The starting design is an antibody Fv modelled against a mostly loop-built surface of the ATPase subunit of bacterial phosphoribosylaminoimidazole carboxylase.

Target: MADITVKNLFDGIPESLAEEKIDGLLETSAFRVERIVSRGQASPPGYWYDQEEQEWVLLLSGSAGLKFFGQDALTILKPGDSLLIPAHARHRVEWTDPAQDTVWLAFFFSG

Starting design: VH: QLQLQESGPGLVKPSETLTLTCTVSGGSISTKDVEWVWIRQPPGKGLEWIGHIFNLESTEYNPSLKSRVTVSVDTSKNQFSLKLNSVAATDTALYYCARIDPEKTGQAFDIWGQGTLVTVSS VL: QSALTQPASVSGSPGQSITISCTGTSSLIKNGDGVSWYQQHPGKAPELMIYKVSERPSGVSDRFSGSKSGNTASLTISGLQAEDEADYYCSSQDKNLGHVFGGGTKLTVL

All structures and binding outcomes here are computer predictions, not measurements. Numbering is sequential along each chain rather than by an antibody scheme. Binder residues are marked heavy or light, and all others belong to the target.

Heavy E35, H52, F54, S58 and E60 gather around the target's P45 and G46. Heavy D33, P102 and E103 meet the target's F69, while heavy K32 pairs with D72. Light Q93 and light K95 lie against Y47, light D33 sits by D50, and light K68 forms a salt bridge with E52. This design is the first reference, the running best on which each variant is built and judged.

## Design 1: heavy F54Y

Heavy F54Y, in CDR-H2, is predicted to boost binding and becomes the reference. Either ring rests against P45 and G46. Tyrosine adds a hydroxyl while preserving the aromatic face, but the unchanged contacts do not explain the gain.

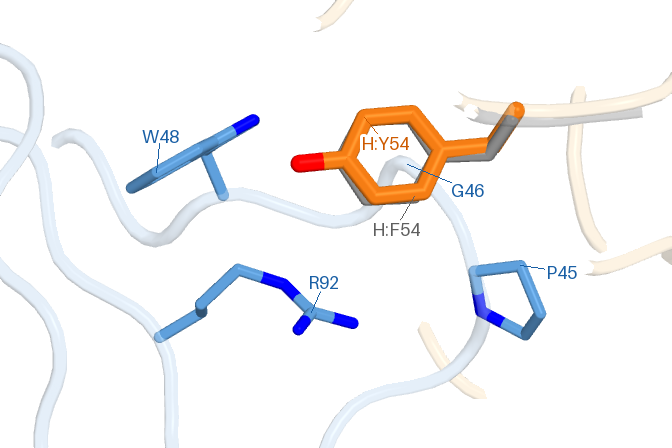
Heavy F54Y, with the old side chain gray, the new one orange, and target P45, G46, W48 and R92 blue. In every panel, a dashed line is a polar contact in that particular model; some don't hold up in repeat predictions, and the text doesn't count them.

## Design 2: heavy Q107W + light K95W

With heavy Q107W + light K95W, predicted affinity is far lower. In the reference, heavy Q107 hydrogen-bonds to the W48 backbone. Light K95 pairs with E20, lies along P44, Y47 and Y49, and hydrogen-bonds to Y49. The variant cannot be placed reliably, so lost charge pairing and excess bulk are only possible causes.

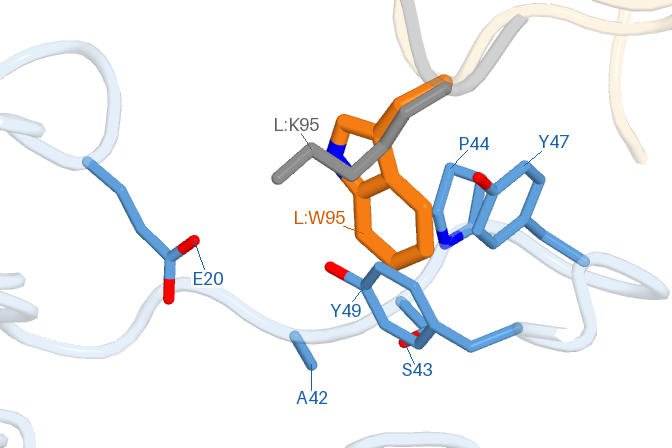
Light K95W, overlaid on the earlier pose, with target E20, A42, S43, P44, Y47 and Y49.

## Design 3: heavy Y54R + S58F

Heavy Y54R + S58F gives a much poorer predicted binder. Both original CDR-H2 residues touch P45, and the tyrosine also covers G46. No dependable pose emerges. Losing a ring against proline or crowding the serine's small space could be responsible.

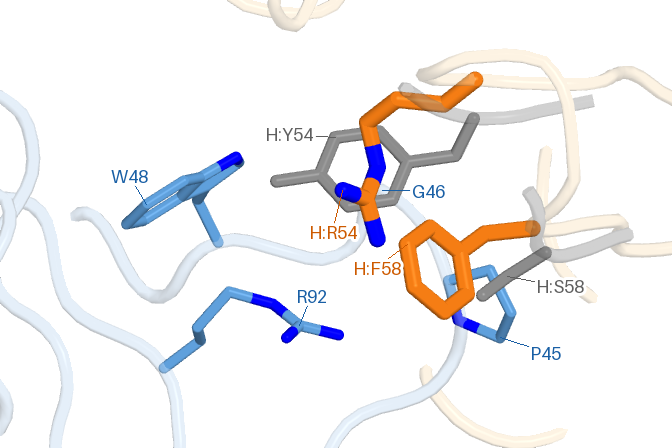
Heavy Y54R + S58F, overlaid on the earlier pose, with target P45, G46, W48 and R92.

## Design 4: heavy D33I + S58V

Heavy D33I + S58V is predicted to diminish binding sharply. Two small polar residues, touching F69 and P45 respectively, become branched and nonpolar. Such chemistry might seem suited to those partners, but the binding geometry becomes uncertain, and neither replacement can be blamed alone.

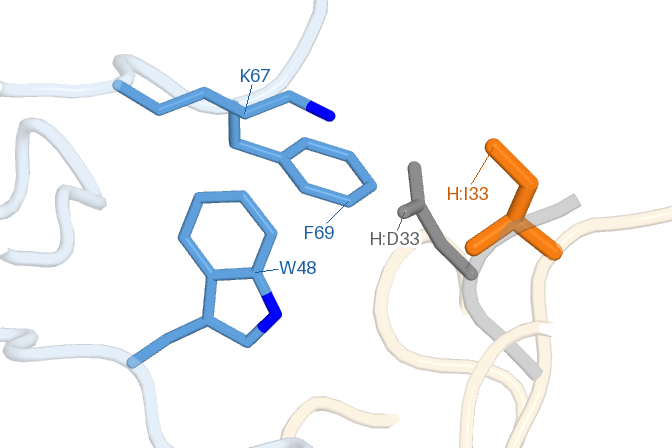
Heavy D33I, overlaid on the earlier pose, with target W48, K67 and F69.

## Design 5: heavy E103L

Predicted affinity is lower with heavy E103L in CDR-H3. Leucine touches F69 just as glutamate does, so the contacts leave the loss unexplained. A charged side chain may better suit the surroundings.

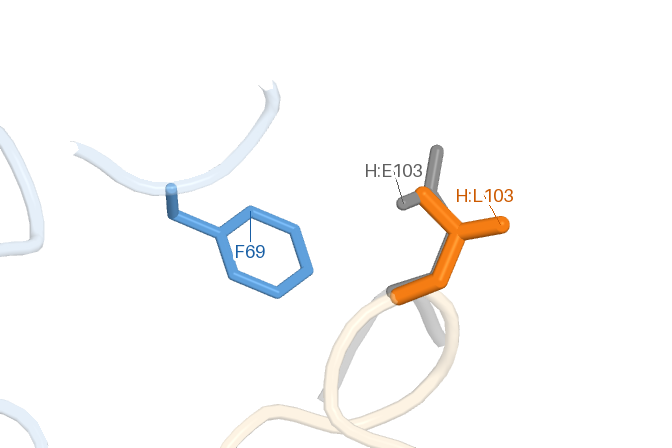
Heavy E103L beside target F69.

## Design 6: light Q93F

Light Q93F, in CDR-L3, makes a far poorer predicted binder. Glutamine sits against Y47, whereas the variant has no trustworthy placement. A rigid ring may not fit where the flexible, polar amide does.

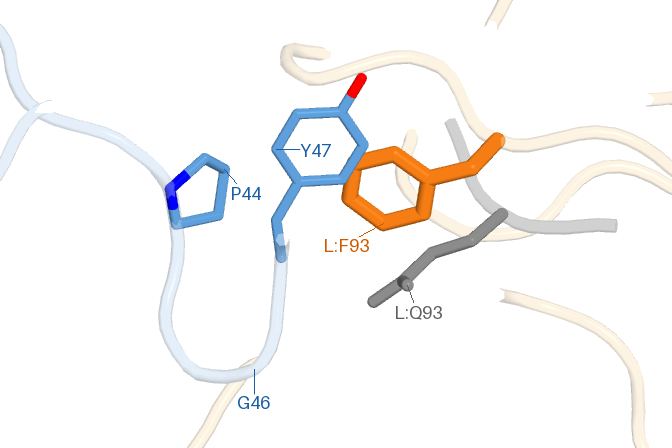
Light Q93F with target P44, G46 and Y47.

## Design 7: heavy E35A

Heavy E35A is predicted to diminish binding greatly. Glutamate reaches from CDR-H1 to G46, while alanine keeps no stable contact with the target. The longer side chain probably fills space beside the glycine that a methyl group leaves empty.

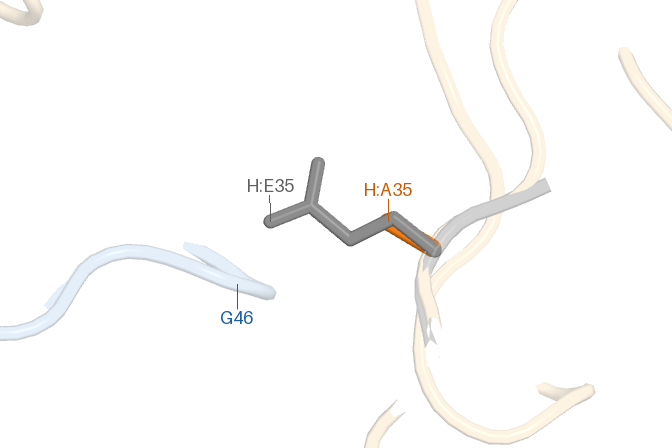
Heavy E35A beside target G46.

## Design 8: heavy H52W + E60V

For heavy H52W + E60V, predicted affinity is much lower. Tryptophan retains histidine's hydrogen bond to the P45 backbone, and valine touches P45 as glutamate does. These preserved contacts do not account for the drop, which could stem from either replacement.

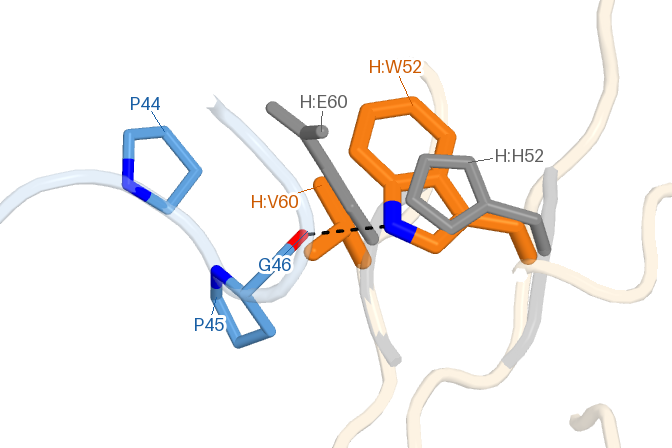
Heavy H52W + E60V with target P44, P45 and G46.

## Design 9: heavy D33G + light Q93H

Heavy D33G + light Q93H is a much poorer predicted binder. The original residues meet F69 and Y47 respectively, and the new complex is too uncertain to read. Glycine may loosen CDR-H1, or histidine may fit badly, as suspected for the ring in design 6.

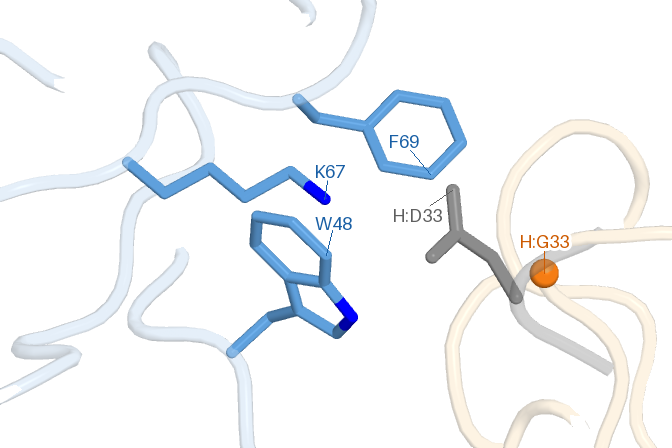
Heavy D33G, overlaid on the earlier pose, with target W48, K67 and F69.

## Design 10: heavy D33F

Heavy D33F leaves predicted affinity far lower. Phenylalanine could in principle stack with F69, the aspartate's neighbor, but no reliable pose supports this. The position may lack room for a ring or depend on aspartate's polarity.

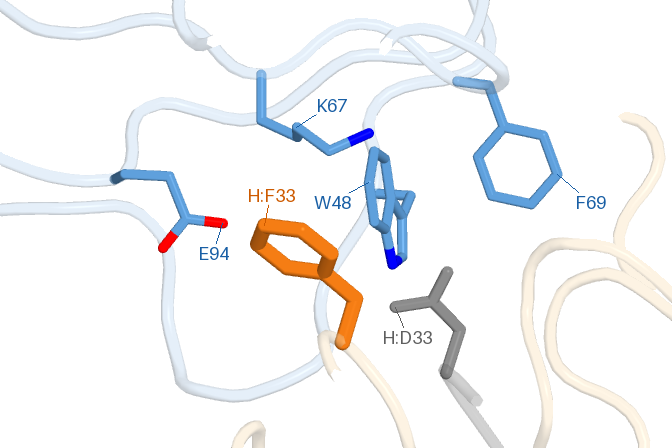
Heavy D33F with target W48, K67, F69 and E94.

## Design 11: heavy D33P

Heavy D33P is predicted to diminish binding severely. Proline loses steady contact with F69, and a new contact between heavy E60 and P44 does not compensate. Four chemically different replacements, two of them in pairs, now suggest that aspartate's combination of size and polarity matters here.

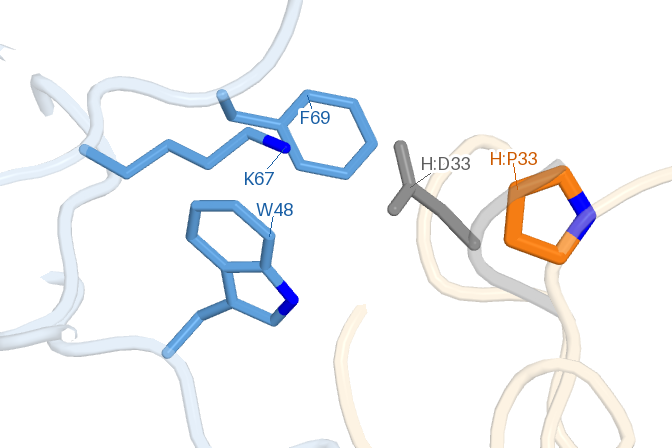
Heavy D33P with target W48, K67 and F69.

## Design 12: heavy H52F

Heavy H52F yields a far poorer predicted binder. Phenylalanine still touches P45 but cannot hydrogen-bond to its backbone. Contacts gained elsewhere, including a hydrogen bond from light N96 to E19, do not offset the change. The lost bond plausibly matters, although design 8 shows that keeping it is no guarantee.

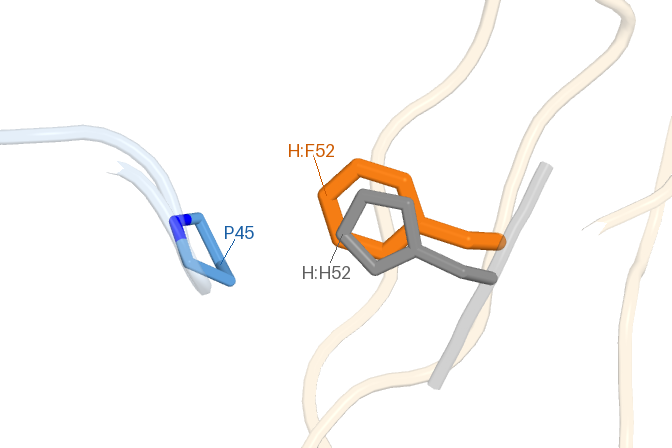
Heavy H52F beside target P45.

## Design 13: light N96Y

Predicted affinity is about the same with light N96Y, and the reference stays. Asparagine only grazes E19, whereas tyrosine lies against it. Extra aromatic contact with this acidic residue appears to offer little.

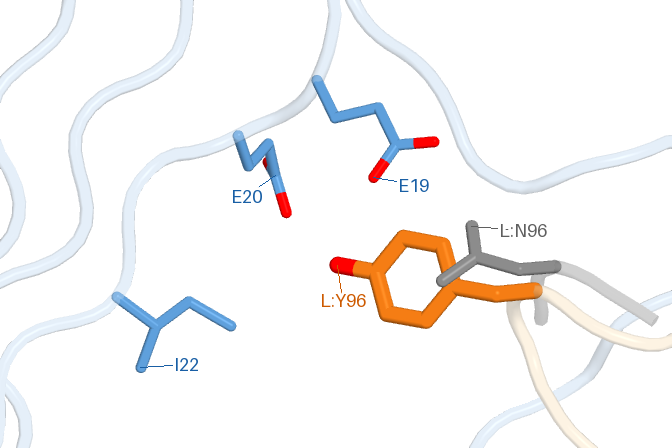
Light N96Y with target E19, E20 and I22.

## Design 14: heavy P102H + light N31R

Heavy P102H + light N31R is a better predicted binder, and both replacements carry forward. In CDR-H3, histidine keeps proline's F69 contact and backbone hydrogen bond to R90 while also reaching G46 and W48. Heavy Y54 gains a hydrogen bond to W48.

In CDR-L1, asparagine only brushes the target. Arginine lies against R32, despite their like charges, and its backbone hydrogen-bonds to that of E52. Either site could supply the gain.

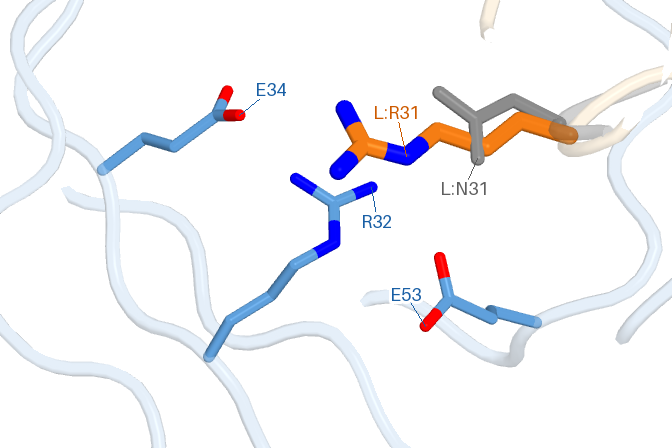
Light N31R with target R32, E34 and E53.

## Design 15: light D33N

Light D33N is predicted to boost binding and joins the reference. Aspartate touches H88 and shares a backbone hydrogen bond with D50, but holds its negative charge close to that acidic residue. Asparagine hydrogen-bonds to Y47 and the backbones of W48 and D50, and rests against Y49. Light Q93 also gains a hydrogen bond to the G46 backbone. The neutral amide probably relieves repulsion while supplying a hydrogen-bond donor at nearly the same size.

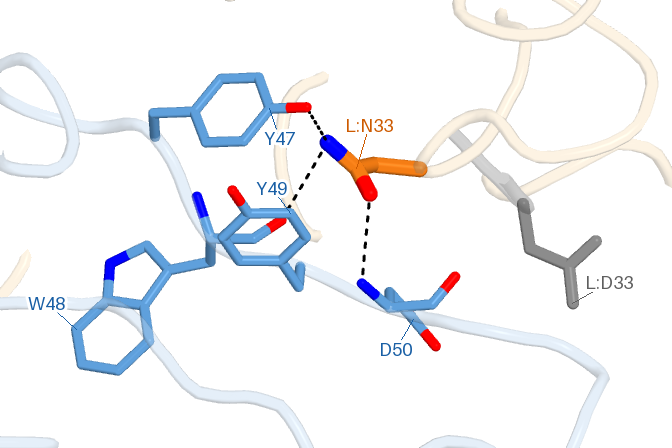
Light D33N, with the old binder overlaid on the new pose, beside target Y47, W48, Y49 and D50.

## Design 16: heavy G106D

Heavy G106D leaves predicted affinity essentially unchanged and is not kept. Glycine scarcely reaches R90, while aspartate forms a salt bridge with it. Heavy Q107 gains a hydrogen bond to the W48 backbone, and light K52 no longer sits near the like-charged R90. However, the new carboxylate lies close to D50, and that repulsion may cancel the benefits.

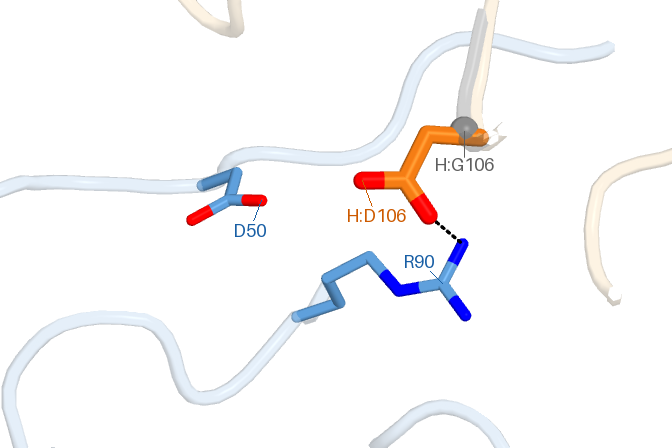
Heavy G106D with target D50 and R90.

## Design 17: light R31N

With the reversion light R31N, predicted affinity stays about level, so the reference keeps arginine. Arginine by now pairs with E27 as well as touching R32, while asparagine only skims R32 and E53. Attraction and repulsion may roughly balance for arginine. This points to heavy P102H as the likelier source of the gain in design 14, although light D33N has since changed the background.

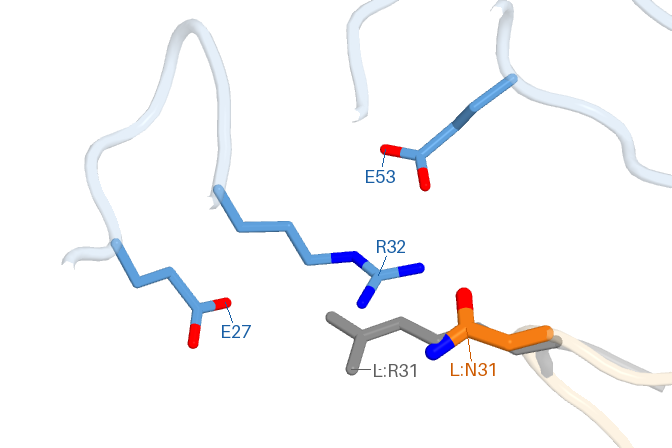
Light R31N with target E27, R32 and E53.

## The final design

The overall best is design 15, which carries heavy F54Y + P102H and light N31R + D33N. It is a far better predicted binder than the start, and its interface is modelled with confidence.

Final design: VH: QLQLQESGPGLVKPSETLTLTCTVSGGSISTKDVEWVWIRQPPGKGLEWIGHIYNLESTEYNPSLKSRVTVSVDTSKNQFSLKLNSVAATDTALYYCARIDHEKTGQAFDIWGQGTLVTVSS VL: QSALTQPASVSGSPGQSITISCTGTSSLIKRGNGVSWYQQHPGKAPELMIYKVSERPSGVSDRFSGSKSGNTASLTISGLQAEDEADYYCSSQDKNLGHVFGGGTKLTVL

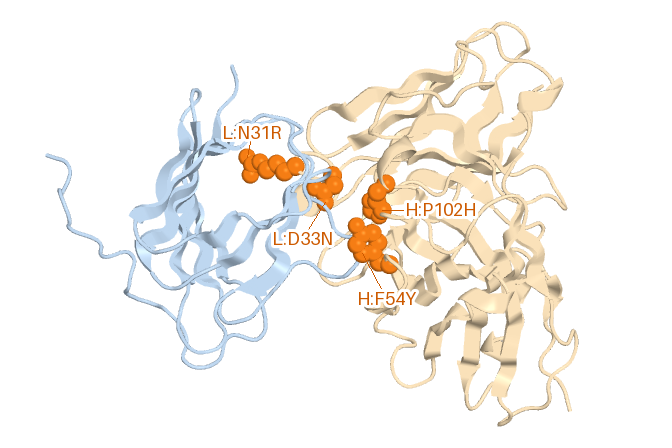
The whole final complex, with the target pale blue, the binder pale orange, and side chains that differ from the start as orange spheres.

The predictions favor a binder that follows the target's P44 to D50 loop closely and hydrogen-bonds to its backbone. On the heavy chain, they favor polar rings: histidine at 52 for the P45 backbone, tyrosine at 54 over P45 and G46, and probably histidine at 102 against G46, W48 and F69. Heavy D33 and heavy E103 are best kept beside F69, as is heavy E35 beside G46.

On the light chain, they favor neutral amides at 33 and 93. Light K95 links E20 with the loop's tyrosines, though it is never varied alone. Light positions 31 and 96 and heavy position 106 tolerate the alternatives tried.

The predictions argue against an unpaired negative charge near D50, shortening heavy E35 to alanine, and trading polar contact residues for hydrophobic ones merely because the target offers a ring nearby.